Engineer: The target is SKP1-like protein 4 from Lolium rigidum.

Target sequence: MVTSSKTVMLRSSDGEELVVQAETMAAASMLIRDMLEDDGAGAGVIPLPKVTGRILARVVDYCTCHYAAGHAVVNPDLERFDADFVGGMDHDTLMSLILAANYLDVQGLLGLACKTVADRTSRRKTPEKQVS

Starting minibinder: SKEEHRRELIKLIKELLEIAEERDEDSKKRFKKNLKEALEKAKEYVEENGDDDDFEEVWALLAAIAAKIKANDKFDFDVFKELLESALKELE

Predicted complex (target, then binder):
């Protein structure tokens, strides 16, 4: 749907509720898209029992920013957003985000979070100790 | 059973480590094929074992390897070996 202003409520595993634009989430999450296509979706609430509210809020932020920028072809703001988005996350948060992105089938976020983990592993292997 | 799933993932990860030690062009194709199998099994076992933390961590580490390959088609086998060893630690 090109011009949907419909909202949907996402309910996290710990009971937090977030109201989001359906089009934004359906563009990013195959799971949410499939759930919205279910003609029996009760009152527009989507239970997401595998994602905590804290992680879900981060997923929604990612999807919202990328949806808004998705009409710009090349945008250095997205590279900066992505770097800032993951740059402050600790390992446990990154792992939770990977699991959430996989569950929700948010491919862009999944790739970003996985790449971040792999890149940090590369930095750990760099021999920075003075051995010379 | 969970123990059988754990043993199967250990086997698949050890096979990936063996391929990573070979470091030749034929290794890249075999690594991709075996990684796909390991990812599919890890995902299946997470679902079958009630989101077990160890299986979820293993899946996430394997997914990180796959994402690194997809993003740049770069086979840094030293990085992949470390990620695989981390995954193995979660199971052993």
């Amino acid at each position: 749907m090109v011009t949907s202003s419909k909202t949907v409520m996402l309910r996290s595993s710990d009971g937090e509720e977030l109201v989001v634009q359906a089009e934004t989430m359906a563009a990013a999450s195959m799971l949410i898209r499939d759930m919205l296509e279910d003609d029996g979706a009760g009152a527009g609430v989507i239970p997401l029992p595998k994602v905590t509210g804290r992680i879900l809020a981060r997923v929604v932020d990612y999807c919202t920013c990328h949806y808004a920028a998705g009409h710009a072809v090349v945008n250095p703001d997205l590279e900066r957003f992505d770097a800032d988005f993951v740059g402050g996350m600790d390992h446990d948060t990154l792992m939770s985000l990977i699991l959430a992105a996989n569950y929700l089938d948010v491919q862009g976020l999944l790739g970003l979070a996985c790449k971040t983990v792999a890149d940090r592993t590369s930095r750990r292997k760099t021999p920075e100790k003075q051995v010379s | 059973s969970k123990e059988e799933h754990r043993r199967e993932l250990i086997k698949l990860i050890k096979e990936l480590l063996e391929i990573a030690e070979e470091r030749d062009e034929d290794s890249k194709k075999r690594f991709k094929k075996n990684l796909k199998e390991a990812l599919e099994k890890a995902k299946e076992y997470v679902e079958e074992n009630g989101d077990d933390d160890d299986f979820e961590e293993v899946w996430a580490l394997l997914a990180a390897i796959a994402a690194k390959i997809k993003a740049n088609d770069k086979f840094d086998f030293d990085v992949f070996k470390e990620l695989l060893e981390s995954a193995l630690k979660e199971l052993e």

Every structure and binding effect here comes from computation, not experiment.

Do E37V, E56Q and A67N together make a better or a worse binder?

Analyst: A worse one, predicted without a reliable pose. In the parent, helix 3 sets Glu56 against target Leu99 and Ala67 against target Cys114, while Glu37 in helix 2 has no steady contact. Polar asparagine may suit Cys114 poorly, but no mutation is isolated.

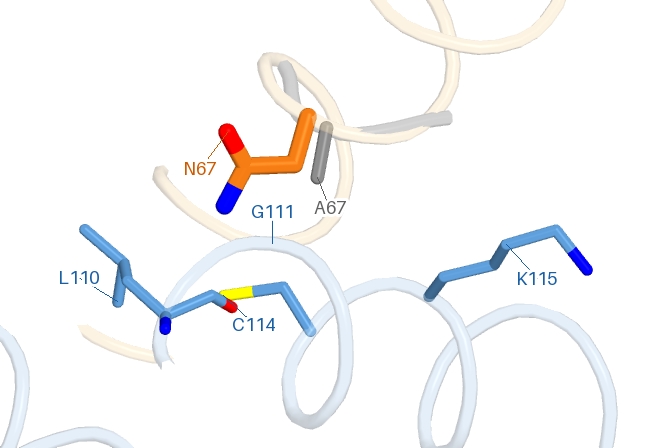
A67N overlaid on the parent's pose near target Leu110 and Cys114, with the old side chain gray, the new orange and target residues blue. Throughout, dashed lines are the polar contacts of just the one model drawn; the text follows the consensus of the predictions, so the two can differ.

Engineer: Your verdict on D53K: tighter, looser or the same?

Analyst: The same, as modelled. Neither side chain at this helix 3 position steadily contacts the target, which may explain why reversing the charge matters little. The parent stays.

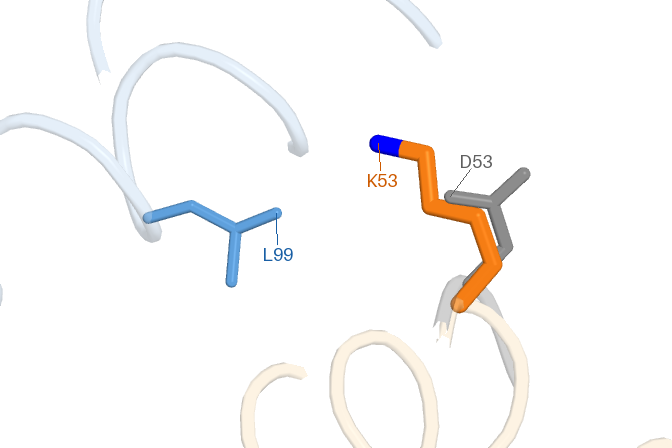
D53K near target Leu99.

Engineer: Imagine the parent with E57I, E82N and L83Y. How does affinity compare?

Analyst: Predicted affinity is lower, and the pose is uncertain. The parent's Glu57 touches target Met95. In helix 4, Glu82 forms a salt bridge with target Arg124, and Leu83 rests against target Ala118 and Thr121. Lost charge or tyrosine's bulk could be responsible.

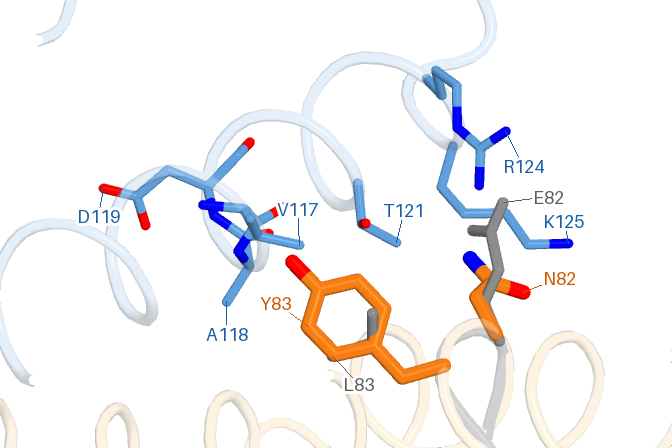
L83Y and E82N overlaid on the parent's pose near target Ala118, Thr121 and Arg124.

Engineer: Is the binder better or worse with A67R alone?

Analyst: Worse in the prediction, with no dependable placement. The spot that Ala67 occupies against target Cys114 probably cannot accommodate a long, charged side chain.

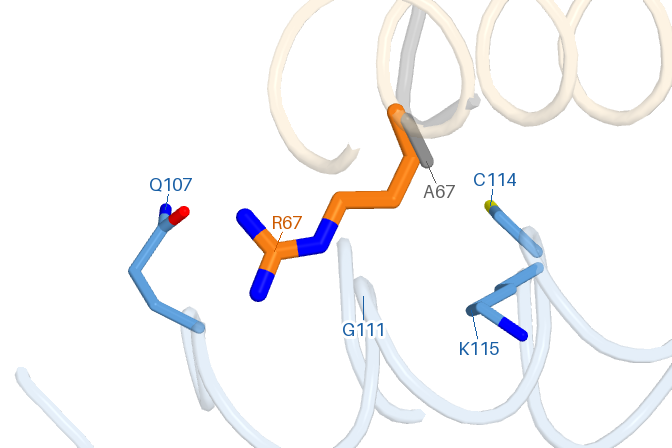
A67R overlaid on the parent's pose near target Cys114 and Lys115.

Engineer: Tighter or looser with only E56Q?

Analyst: Computed binding is about the same, so the parent stays. Position 56 loses its contact with target Leu99, while binder Glu57 gains a hydrogen bond to target His91. This points toward E37V or A67N as the trouble in the first round.

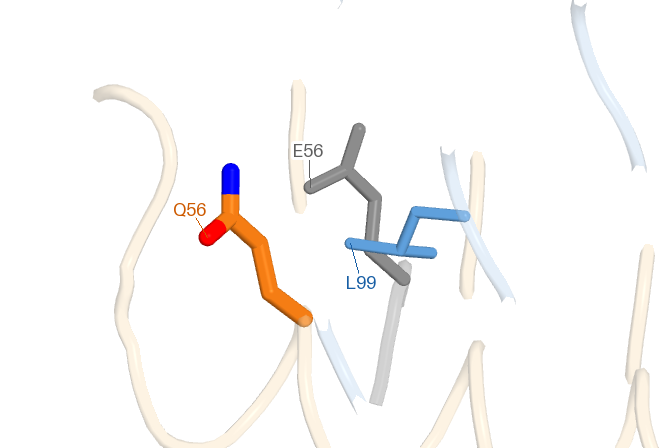
E56Q beside target Leu99.

Engineer: Suppose we make A60L and E82Y. What happens to affinity?

Analyst: It is predicted to fall, leaving no trustworthy pose. Ala60 in helix 3 grazes target Met95, Ile98, Leu99 and Cys114, so leucine might crowd them. Tyrosine at 82 also cannot keep the salt bridge to target Arg124.

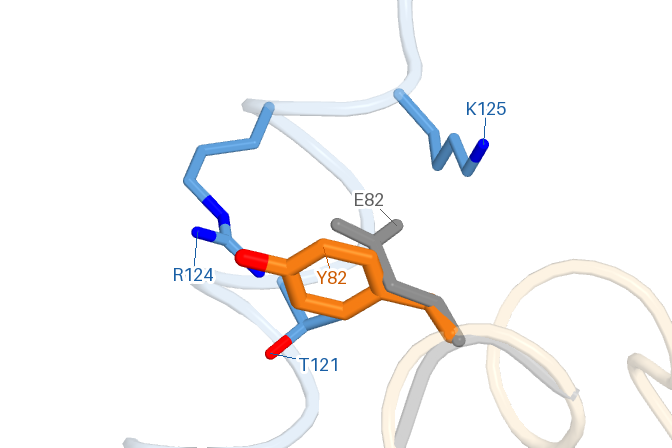
E82Y overlaid on the parent's pose near target Thr121 and Arg124.

Engineer: Would F77W with E82D give a better binder?

Analyst: A worse one, the model says, without a clear pose. Phe77 in helix 4 has no steady target contact, so tryptophan might disturb the binder's own fold. Aspartate keeps Glu82's charge but has less reach toward target Arg124. Their effects cannot be separated.

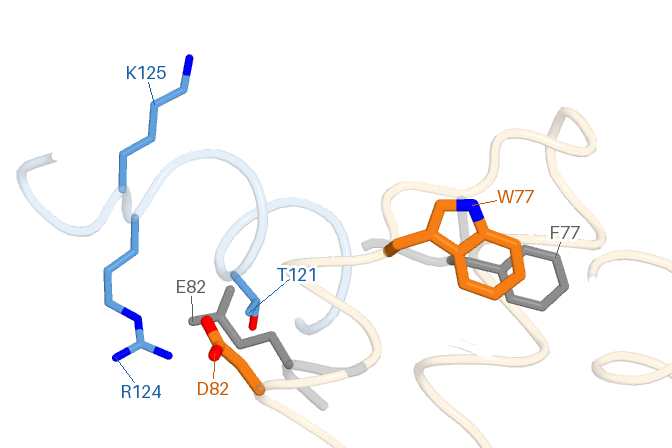
E82D and F77W, with target Thr121, Arg124 and Lys125.

Engineer: What is the verdict on A64Y plus K68R?

Analyst: Predicted looser, with the pose unresolved. In helix 3, Ala64 sits against target Cys114 and Val117, where a ring may not fit. Lys68 touches target Ala118 and pairs with Asp119. Arginine keeps that charge, so I suspect the tyrosine more.

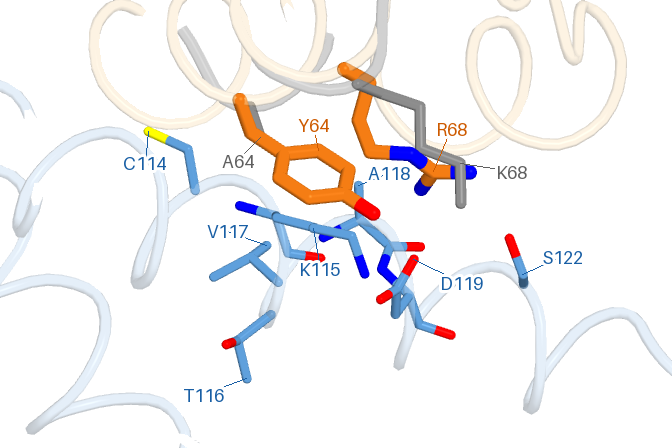
A64Y and K68R overlaid on the parent's pose near target Cys114, Val117 and Asp119.

Engineer: How would affinity compare with D51A and S86W?

Analyst: Expected affinity is lower, and the placement is unreliable. Alanine removes the salt bridge from the binder's loop residue Asp51 to target Lys50. Ser86 in helix 4 has no steady contact, but tryptophan adds considerable bulk. Either could matter.

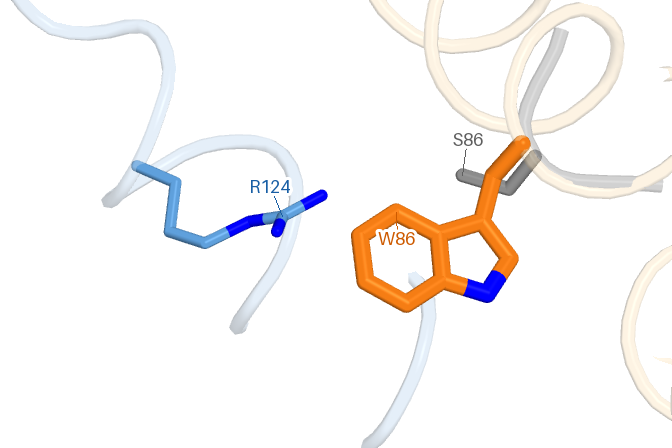
S86W overlaid on the parent's pose near target Arg124.

Engineer: Better or worse with I13L and L61Y?

Analyst: Better, as predicted, and this becomes the parent. Leu61 in helix 3 only brushes target Met95, whereas tyrosine lies against both Met95 and His91 and hydrogen-bonds to the histidine. Position 13 in helix 1 stays off the interface, so tyrosine is the likelier contributor.

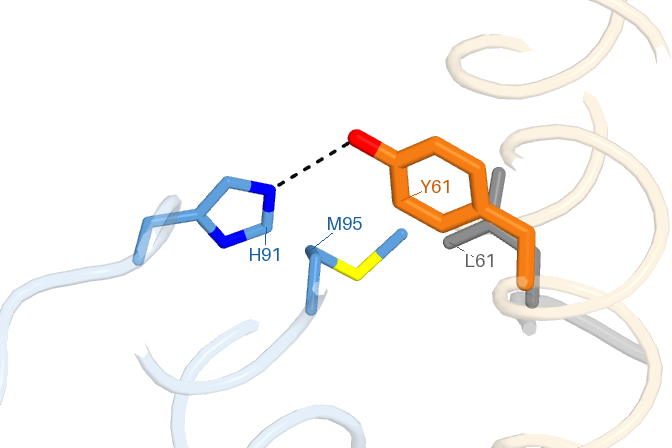
L61Y beside target His91 and Met95.

Engineer: Tighter or looser with E57H, A67V and K89E?

Analyst: Far tighter in the model, and all three carry forward. His57 leans on target Met95, which Glu57 now only skims in the parent. Val67 keeps the contact with target Cys114 and offers more nonpolar surface. Position 89 in helix 4 has no steady contact, and binder Ala64 loses target Val117. Improved packing is plausible, but the credit cannot be divided.

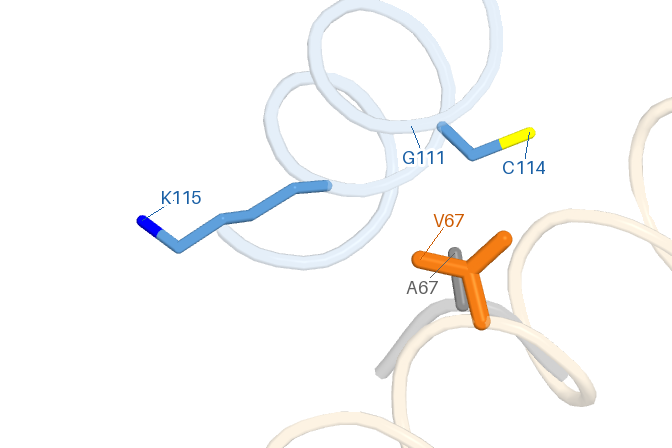
A67V beside target Gly111, Cys114 and Lys115.

Engineer: Picture this parent with W59A, V67N and E82D. Where does affinity go?

Analyst: Far lower, by prediction, and the pose shifts. Trp59 in helix 3 covers target Leu99 and Asn102, while alanine hardly reaches Leu99. Asn67 trades target Cys114 for Leu110 and a hydrogen bond to Gln107, and Asp82 pairs with target Lys125. Binder Tyr61 loses its hydrogen bond and Lys68 its contacts. New polar links, including ones from binder His57, Glu85 and Ser86, apparently cannot replace the lost packing.

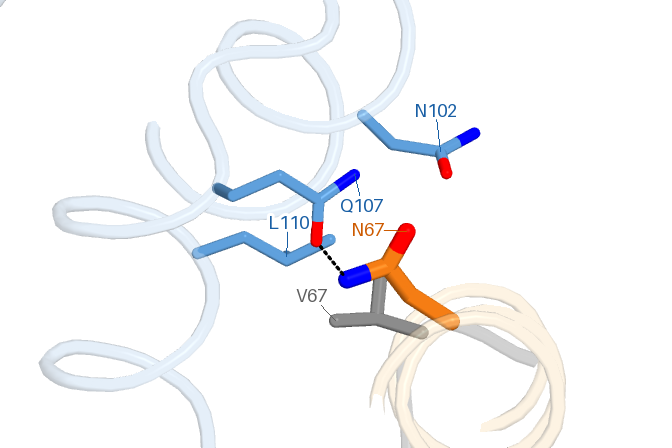
V67N near target Asn102, Gln107 and Leu110, with the parent overlaid on the new pose.

Engineer: Does E56F make a better or a worse binder?

Analyst: A far worse one, computed without a credible pose. Glu56 touches target Leu99, yet a hydrophobic neighbor does not guarantee room for a ring. Since glutamine is tolerated earlier, this position may prefer something flexible and polar.

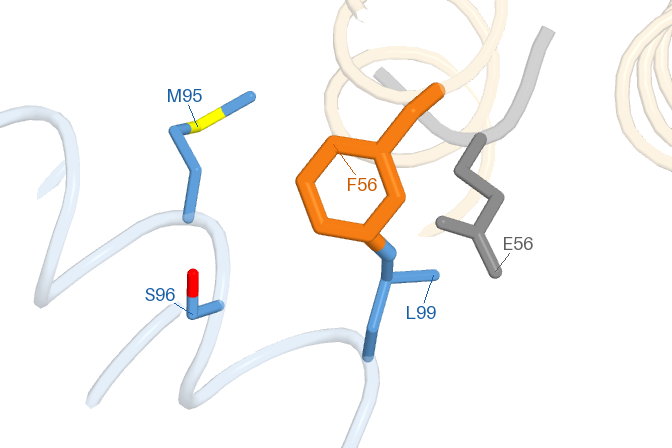
E56F near target Met95, Ser96 and Leu99.

Engineer: And your verdict on E56L with A63D?

Analyst: Far looser, as modelled, with no settled pose. Leucine again puts a nonpolar group beside target Leu99. Ala63 in helix 3 lightly contacts target Cys114, so aspartate could bury an unpaired charge. Both are suspects.

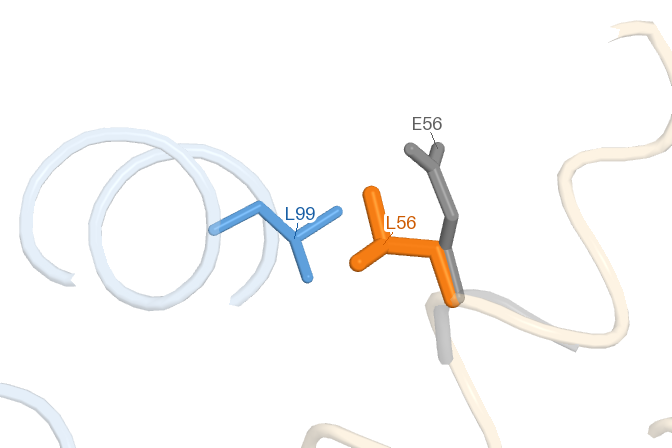
E56L overlaid on the parent's pose beside target Leu99.

Engineer: If the only difference is Y61K, how does affinity compare?

Analyst: Predicted affinity is far lower, and the placement is doubtful. The parent's Tyr61 contacts target His91, Met95 and Val117 and hydrogen-bonds to His91. Lysine replaces that ring with a flexible, charged chain, which probably suits this largely nonpolar patch badly.

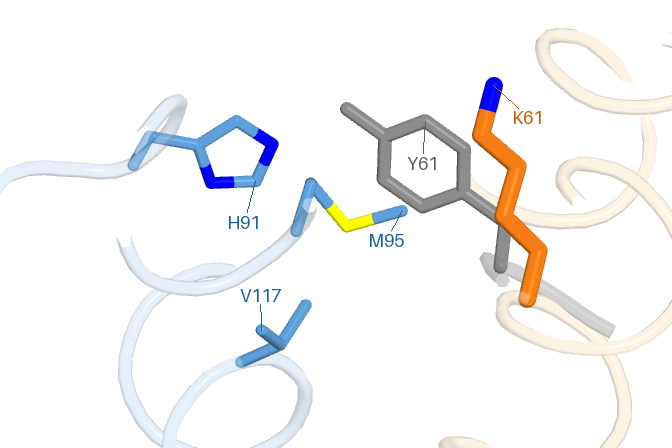
Y61K near target His91, Met95 and Val117.

Engineer: Is the binder better or worse with E82D and S86D?

Analyst: Better in the prediction, and both join the parent. Asp82 keeps target Thr121 and adds Lys125. Where Ser86 has no steady contact, Asp86 hydrogen-bonds to target Thr121 and forms salt bridges with Arg124 and Lys125, though binder Val79 loses target Ser122. Matching that positive patch probably helps. E82D also appears in two losing combinations, so its own effect is unknown.

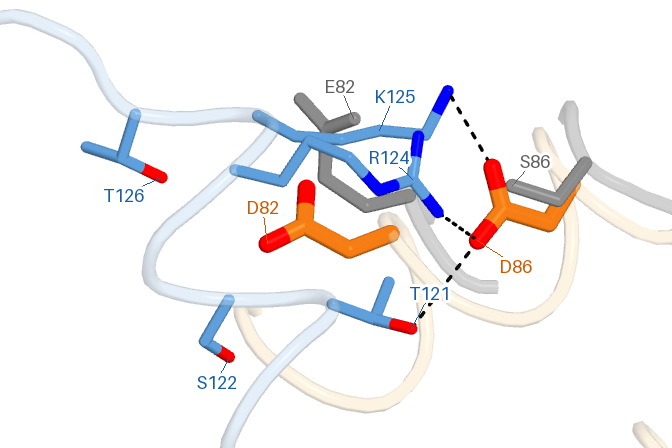
E82D and S86D near target Thr121, Arg124 and Lys125.

Engineer: Tighter, looser or the same with A63I?

Analyst: Predicted tighter, and it is kept. Ala63 only grazes target Cys114, while isoleucine reaches Ile98 and Asn102, seemingly filling spare room. Binder Trp59 gives up Asn102. Binder Glu47 gains a salt bridge to target Lys50 and His57 a hydrogen bond to target Asp92, although binder Asp53 comes near that same negative charge.

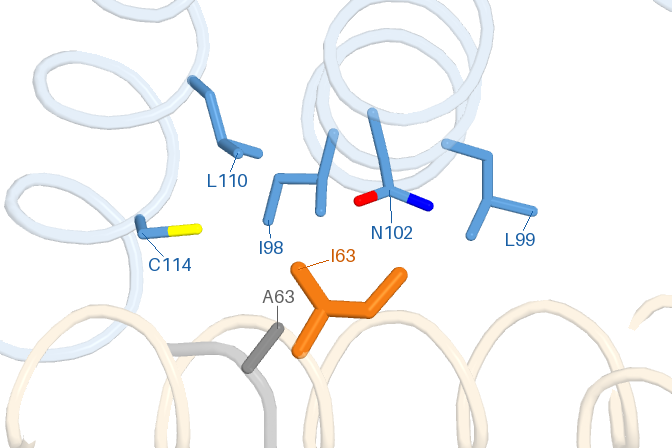
A63I near target Ile98, Asn102 and Cys114.

Engineer: Which design is best overall, and what does this target want?

Analyst: That last one, carrying I13L, E57H, L61Y, A63I, V67 from A67V, E82D, S86D and K89E. It is predicted to bind far better than the start, with a confidently modelled interface.

Final sequence: SKEEHRRELIKLLKELLEIAEERDEDSKKRFKKNLKEALEKAKEYVEENGDDDDFEHVWAYLIAIAVKIKANDKFDFDVFKDLLEDALEELE

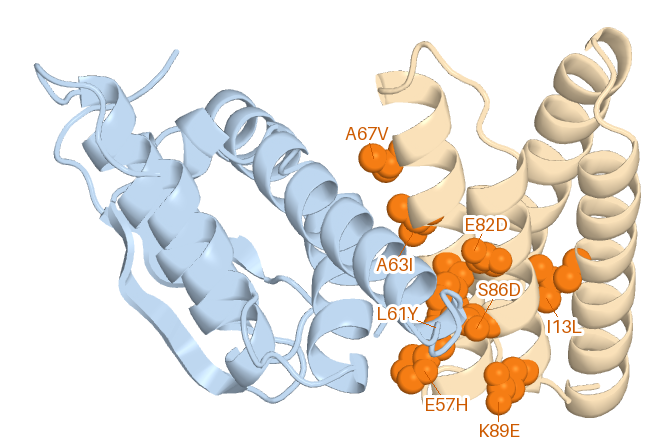
The whole final complex, with the target pale blue, the binder pale orange and side chains that differ from the start as orange spheres.

Analyst: The predictions favor a closely fitted, mostly nonpolar helix 3 against target Met95, Ile98, Leu99, Leu110 and Cys114. That means Trp59, small residues at 60 and 64, and branched hydrophobic ones at 63 and 67. Tyr61 and His57 add rings that hydrogen-bond to target His91 and Asp92. On helix 4, they favor Leu83 against target Val117, Ala118 and Thr121, with acids at 82, 85 and 86 facing target Arg124 and Lys125.

They disfavor phenylalanine at 56, lysine at 61 and arginine at 67. From combined mutations only, they also caution against bulk at 60, 64, 83 and 86, alanine at 59, aspartate at 63 and asparagine at 67.